User: The target is a HEPN domain-containing protein from Sulfolobaceae: MNLPEAILEIGKQNDWSEANDALEGKLSQEEIVKIRLDTADFYADRAEELSVTSPHLASEMLFKAIVEGMKALGDYFGLKKDIKELPAFLTDILGDWIDNTWEIGKRLHYDGYIFEFLQSDDVKEYLNYVREFLKNCKIAILY

The starting minibinder is: MISEKFDKLFLSEESKEKVLKIQKISNEDDFPKASREVVKSVDDKENKELLKEVLRELFKEKFN

Advisor: All structures and outcomes here come from computed predictions, not measurements of binding.

User: In the binder's fourth helix, Lys52 packs against target Phe117, Phe59 against Tyr110, Ile114 and Phe115, and Lys60 against Tyr110. Are Lys52Trp, Phe59Leu and Lys60Met a help, a hindrance or neither?

Advisor: A large predicted hindrance, with no reliable bound structure. Leucine may cover less of that hydrophobic patch, but the three changes cannot be separated. The starting design stays as the template, the best design so far.

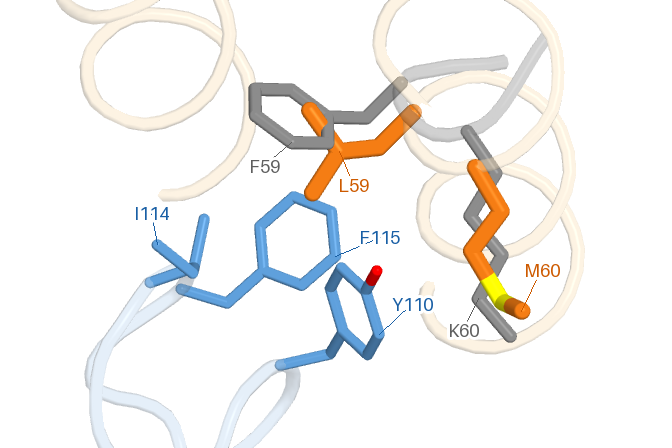
Phe59Leu and Lys60Met near target Tyr110, Ile114 and Phe115, with old side chains gray, new ones orange and target residues blue. These views use one predicted model apiece and draw its polar contacts as dashes; a bond that most other predictions lack is treated as absent in the text.

User: In helix three, binder Phe31 and Arg36 touch target Phe115, and Arg36 forms a salt bridge with Glu116. Leu55, in helix four, grazes Phe115. What happens with Phe31Tyr, Arg36His, Leu55Phe and Phe59Ile?

Advisor: Predicted binding decreases sharply, and the candidate's placement is uncertain. Histidine is shorter than arginine and mostly uncharged, so it probably cannot keep the salt bridge.

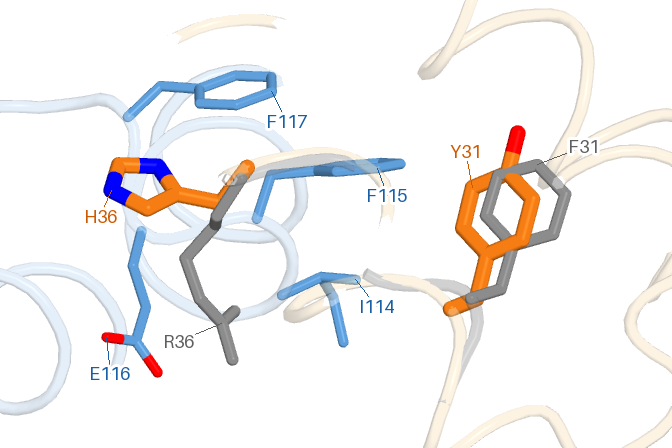
Arg36His and Phe31Tyr overlaid near target Ile114 through Phe117.

User: Binder Pro32 rests on target Ile114 and Phe115. Arg56 touches Tyr110 and Phe115 and pairs with Asp111, while terminal Asn64 brushes Tyr110. Would Pro32Val, Arg36Tyr, Arg56Lys and Asn64Ser be a gain or a loss?

Advisor: A predicted loss. No dependable complex emerges, though disturbing both salt-bridging arginines is a plausible cause.

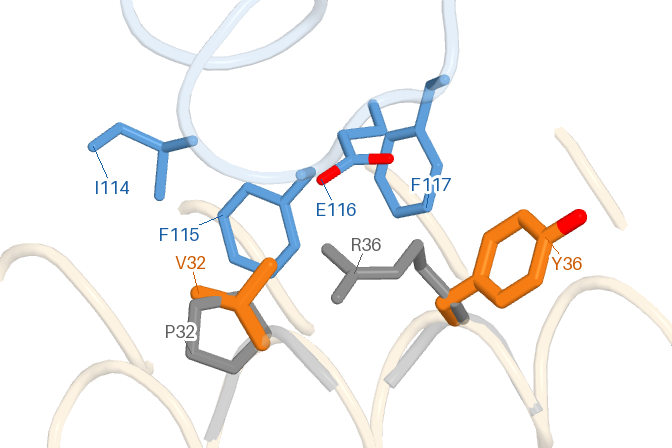
Arg36Tyr and Pro32Val overlaid near target Ile114 through Phe117.

User: Binder Ser35, like Phe59, lies against target Phe115. How would Ser35Glu with Phe59Tyr change engagement?

Advisor: It greatly weakens modelled engagement, leaving the binding geometry unresolved. Glutamate may be too large and charged for a spot against an aromatic ring, though tyrosine could also contribute.

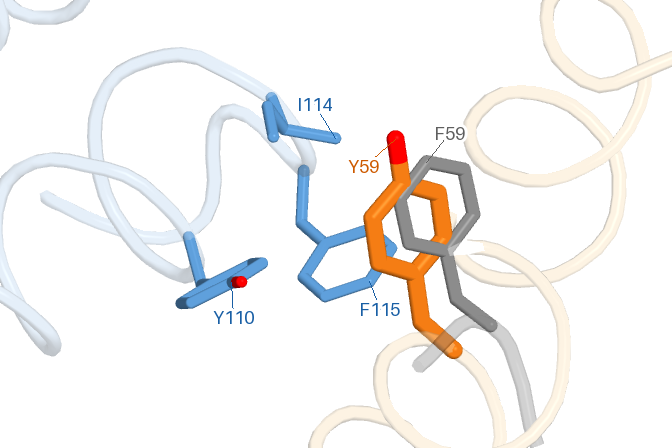
Phe59Tyr beside target Tyr110, Ile114 and Phe115.

User: What is your verdict on Arg36Trp and Lys52Gln, replacing the binder's contacts with target Phe115, Glu116 and Phe117?

Advisor: A major hindrance in the prediction, with no trustworthy arrangement. Tryptophan cannot form a salt bridge, and polar glutamine probably offers Phe117 little.

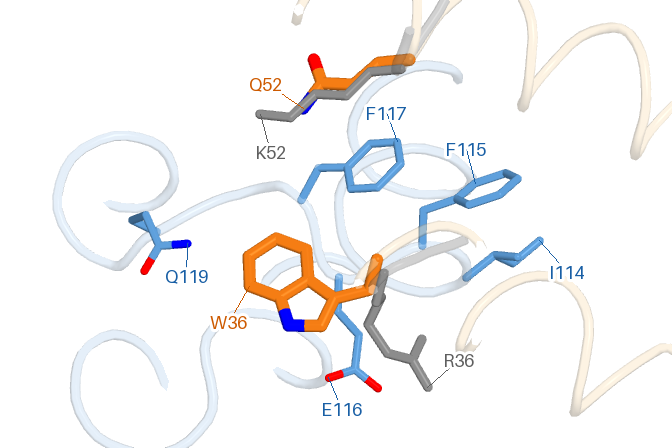
Arg36Trp and Lys52Gln near target Ile114 through Phe117.

User: Suppose I introduce Lys52Trp, Leu55Met, Arg56Glu and Asn64Leu, at binder positions facing target Phe117, Phe115, Asp111 and Tyr110 respectively. What happens?

Advisor: Expected binding falls steeply, and the candidate finds no convincing fit. Glutamate would face the negative Asp111, likely turning attraction into repulsion.

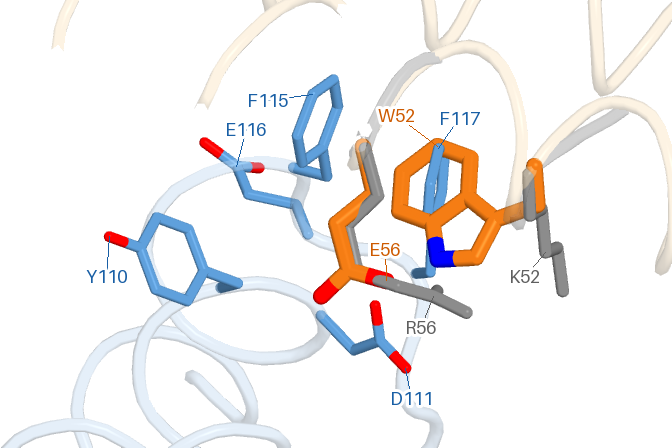
Arg56Glu and Lys52Trp overlaid near target Tyr110, Asp111 and Phe117.

User: Binder Lys52 and Lys60 lie against target Phe117 and Tyr110. Are Lys52Ile and Lys60Ile a gain or a loss?

Advisor: A large predicted gain, and this candidate becomes the template. Each isoleucine packs on the same ring as the lysine it replaces. Binder Asn64 gains a hydrogen bond to Tyr110, although Arg56 now sits near the target's like-charged Arg107. Compact hydrophobic side chains probably suit these rings better than flexible, charged ones, but either change could supply most of the benefit.

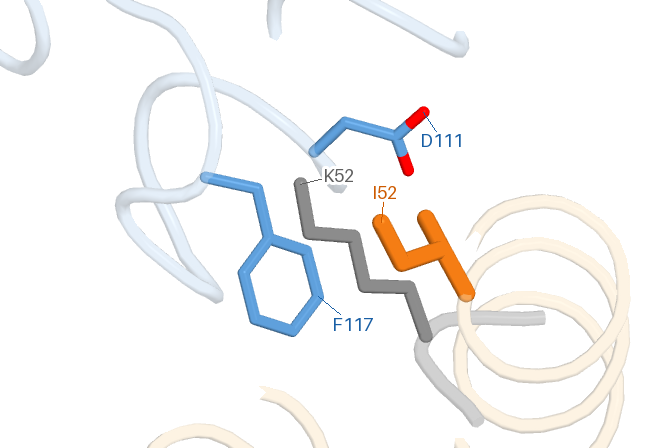
Lys52Ile beside target Asp111 and Phe117.

User: Binder Val39 packs on target Phe117, Leu55 now packs on Phe115, and Ile60 and Asn64 meet Tyr110. How would Val39Arg, Leu55Phe, Ile60Val and Asn64Val affect engagement?

Advisor: They weaken predicted engagement severely, with no credible docking. Arginine and phenylalanine may crowd the target's rings, and valine at 64 has no side-chain group for hydrogen bonding.

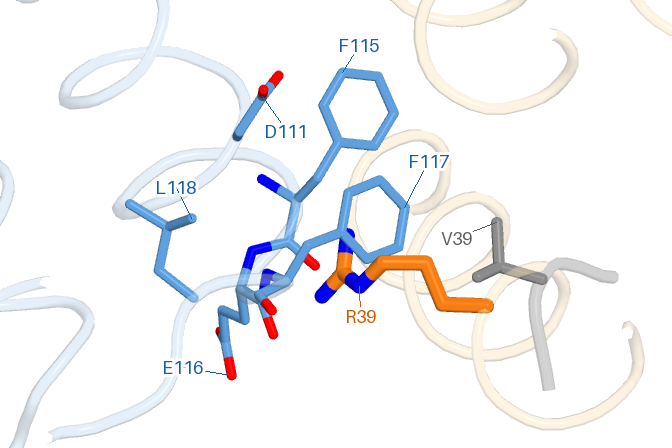
Val39Arg overlaid near target Asp111, Phe115 and Phe117.

User: Binder Asp30 and Glu57 make no lasting target contact, while Phe59 covers target Tyr110, Ile114 and Phe115. Do Asp30Glu, Glu57Asp and Phe59Tyr help or hinder?

Advisor: Neither, really, in the prediction, so the template stays. Tyrosine keeps all three partners, and the swapped acids remain uninvolved. That points to Ser35Glu as the earlier problem, although the template was different then.

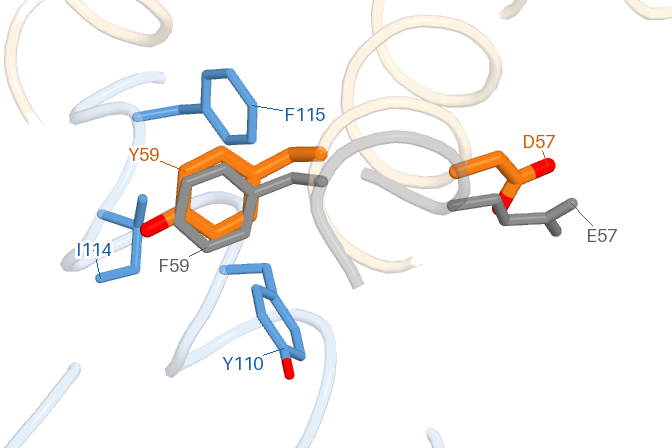
Phe59Tyr and Glu57Asp, with target Tyr110, Ile114 and Phe115.

User: Binder Arg36 now hydrogen-bonds to the backbone of target Ile114 and Phe115 besides pairing with Glu116. Arg56 pairs with Asp111, and Phe59 and Ile60 touch Tyr110. What follows from Arg36Ile, Arg56Tyr, Phe59Tyr and Ile60Lys?

Advisor: Computed binding decreases greatly, without a settled complex. Since Tyr59 can be tolerated, the likelier causes are losing both salt bridges and restoring lysine at 60.

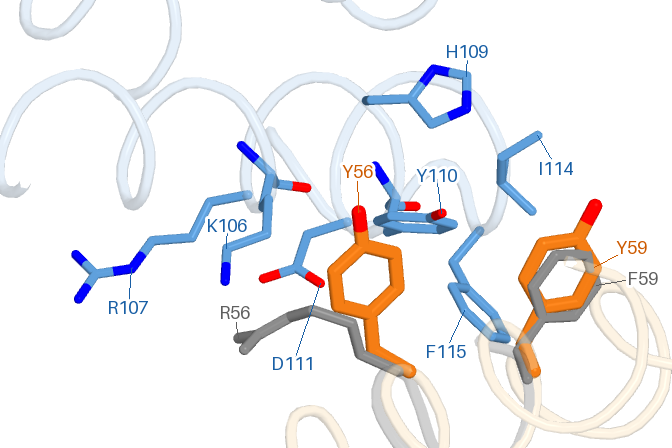
Arg56Tyr and Phe59Tyr overlaid near target Arg107, Tyr110, Asp111 and Phe115.

User: Binder Pro32, Arg36 and Phe59 all meet target Ile114 and Phe115, and Ile60 meets Tyr110. Would Pro32Ala, Arg36Ala, Phe59Ile and Ile60Leu bring a gain or a loss?

Advisor: A heavy predicted loss. Ala32 keeps only Ile114, Ala36 loses the salt bridge and hydrogen bonds, and Ile59 keeps only Tyr110. Leu60 touches Tyr110 and Lys106. The binder appears to shift: Val39 moves from Phe117 to Phe115, Lys48 and Glu49 reach Phe117, Phe31 leaves Phe115, and Asn64 loses its hydrogen bond. The smaller side chains probably cannot enclose Phe115.

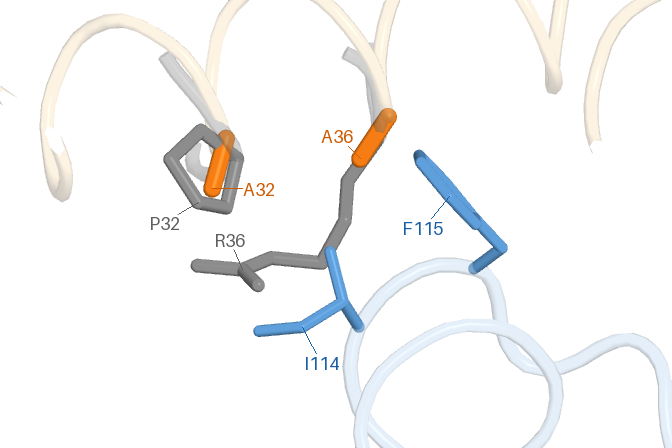
Arg36Ala and Pro32Ala near target Ile114 and Phe115, with the old binder superimposed.

User: Binder Phe31 and Leu55 both rest on target Phe115. How would Phe31Leu with Leu55Met alter engagement?

Advisor: It weakens modelled engagement greatly. Both new residues still touch Phe115, so the contacts do not explain the drop.

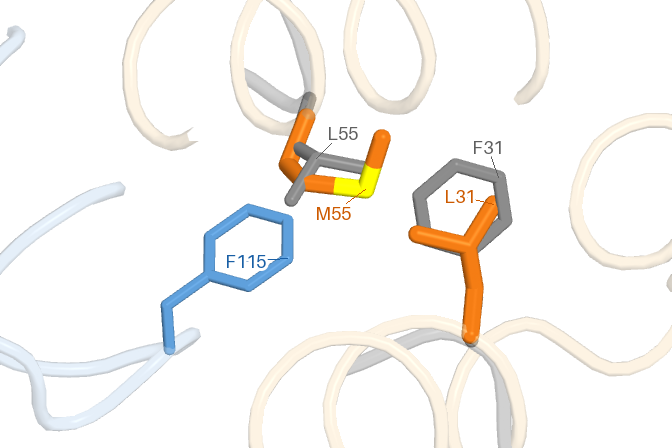
Leu55Met and Phe31Leu beside target Phe115.

User: Binder Glu4, in helix one, has no regular partner. Phe59 covers target Tyr110, Ile114 and Phe115, and Asn64 hydrogen-bonds to Tyr110. Your verdict on Glu4Lys, Phe59Tyr and Asn64Gln?

Advisor: A predicted help, and all three enter the template. Lys4 makes no consistent contact, and Tyr59 keeps the same partners. Gln64 retains the hydrogen bond and also packs on Tyr110. Its extra reach is a plausible reason, though the change is not tested alone.

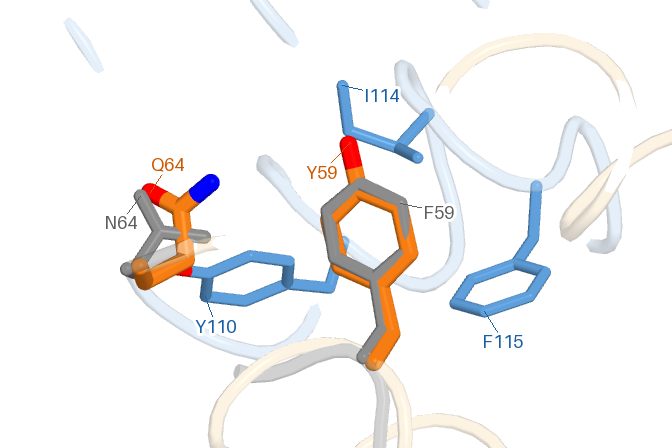
Phe59Tyr and Asn64Gln near target Tyr110, Ile114 and Phe115.

User: I'm considering Ile2Leu, Phe10Asp, Phe31Leu and Lys40Ala. Of these binder residues, only Phe31 steadily touches the target, at Phe115. What happens?

Advisor: Predicted binding increases, making this candidate the template. Leu31 still packs on Phe115 and the others stay out of contact, so the cause is unclear. Leucine can evidently serve at 31, which casts suspicion on Leu55Met in the earlier pair.

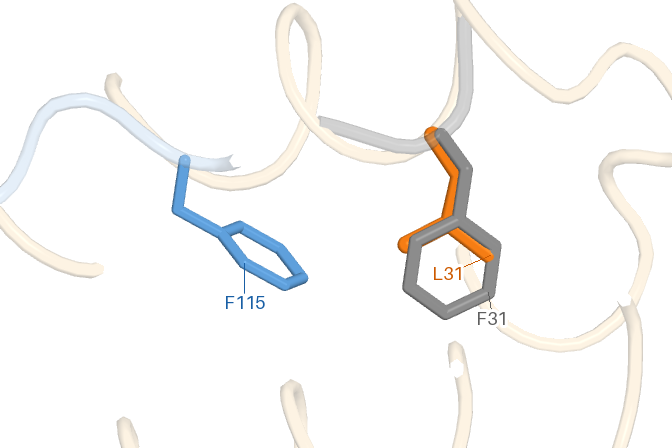
Phe31Leu beside target Phe115.

User: Binder Gln23, Ile25 and Asp29, from helix two to helix three, lack steady target contacts. Are Gln23Ser, Ile25Met and Asp29Glu a gain or a loss?

Advisor: Neither one, by the prediction, and the template is kept. The replacements also stay off the interface, which probably explains it.

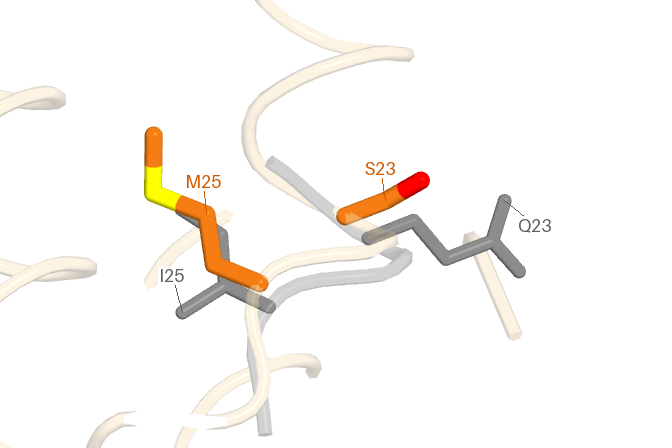
Gln23Ser and Ile25Met, with no target residue close enough to draw.

User: Binder Pro32, Leu55 and Tyr59 pack on target Phe115, while Arg36 holds its backbone and Glu116. How would Pro32Ala, Arg36Lys, Leu55Arg and Tyr59Phe change engagement?

Advisor: Expected engagement weakens sharply, and the placement is unreliable. Arg55 would bring charge into a hydrophobic cluster, and lysine may not reproduce the several hydrogen bonds of arginine's guanidinium group. Phe59, present in earlier templates, is less suspect.

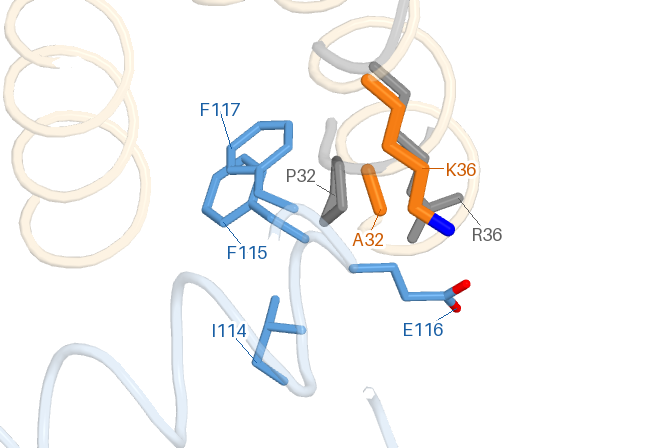
Arg36Lys and Pro32Ala overlaid near target Ile114 through Phe117.

User: Binder Leu31, Pro32 and Arg36 meet target Phe115, and Gln64 meets Tyr110. Do Leu31Val, Pro32Met, Arg36Trp and Gln64Asp help or hinder?

Advisor: A large computed hindrance. Val31 loses steady contact, Met32 keeps only Ile114, and Leu55 comes off Phe115. Trp36 hydrogen-bonds to the Phe115 backbone and touches Phe117, but has no salt bridge. Asp64 preserves the Tyr110 contacts, so the damage probably centres on Phe115 and Glu116.

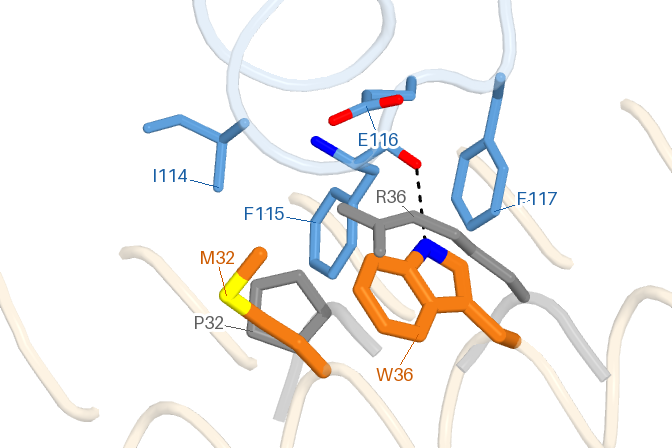
Arg36Trp and Pro32Met near target Ile114 through Phe117.

User: Binder Arg36 and Arg56 pair with target Glu116 and Asp111, Ile52 packs on Asp111 and Phe117, and Gln64 bonds to Tyr110. What happens with Arg36Lys, Ile52Phe, Arg56Lys and Gln64Tyr?

Advisor: Predicted binding drops steeply, with no well-defined complex. The lysines preserve charge, so arginine's shape may matter, or the new aromatic rings may be too bulky.

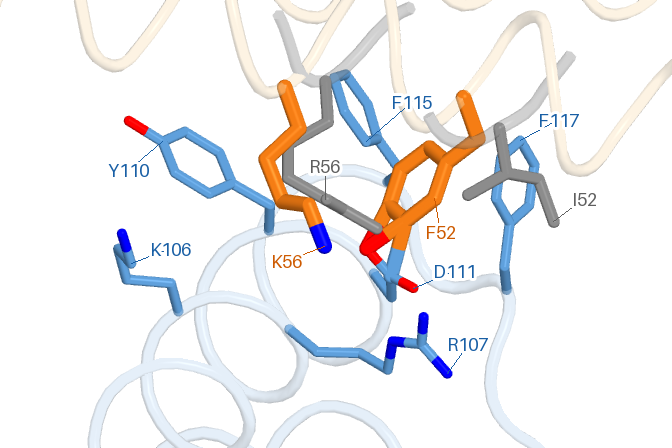
Arg56Lys and Ile52Phe near target Arg107, Tyr110, Asp111 and Phe117.

User: Which design is best overall, and what does this target want?

Advisor: The best is the template carrying Ile2Leu, Glu4Lys, Phe10Asp, Phe31Leu, Lys40Ala, Lys52Ile, Phe59Tyr, Lys60Ile and Asn64Gln: MLSKKFDKLDLSEESKEKVLKIQKISNEDDLPKASREVVASVDDKENKELLIEVLRELYIEKFQ

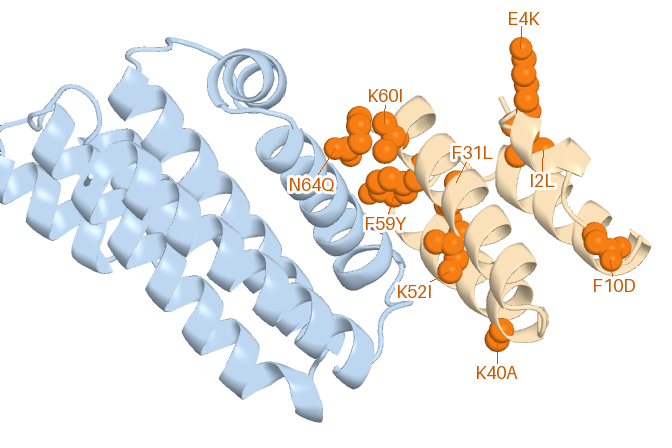
The whole final complex, with the target pale blue, the binder pale orange and side chains that differ from the start as orange spheres.

Its modelled interface is confident, and its predicted binding far exceeds the starting design's. The predictions favor close packing around three target rings. Phe115 is surrounded by binder Leu31, Pro32, small Ser35, Leu55 and an aromatic residue at 59, either phenylalanine or tyrosine. Phe117 takes the compact hydrophobic Val39 and Ile52. Tyr110 takes Ile60, the ring at 59 and a hydrogen-bonding residue such as Gln64.

They also favor arginine at binder positions 36 and 56, pairing with target Glu116 and Asp111, with Arg36 holding the backbone of Ile114 and Phe115 too. Because changes come in groups, individual preferences remain inferences. The predictions argue against replacing either arginine, even with lysine, putting charge at 35, 39 or 55, placing an aromatic residue at 52, or giving up Pro32, Leu55 or the ring at 59.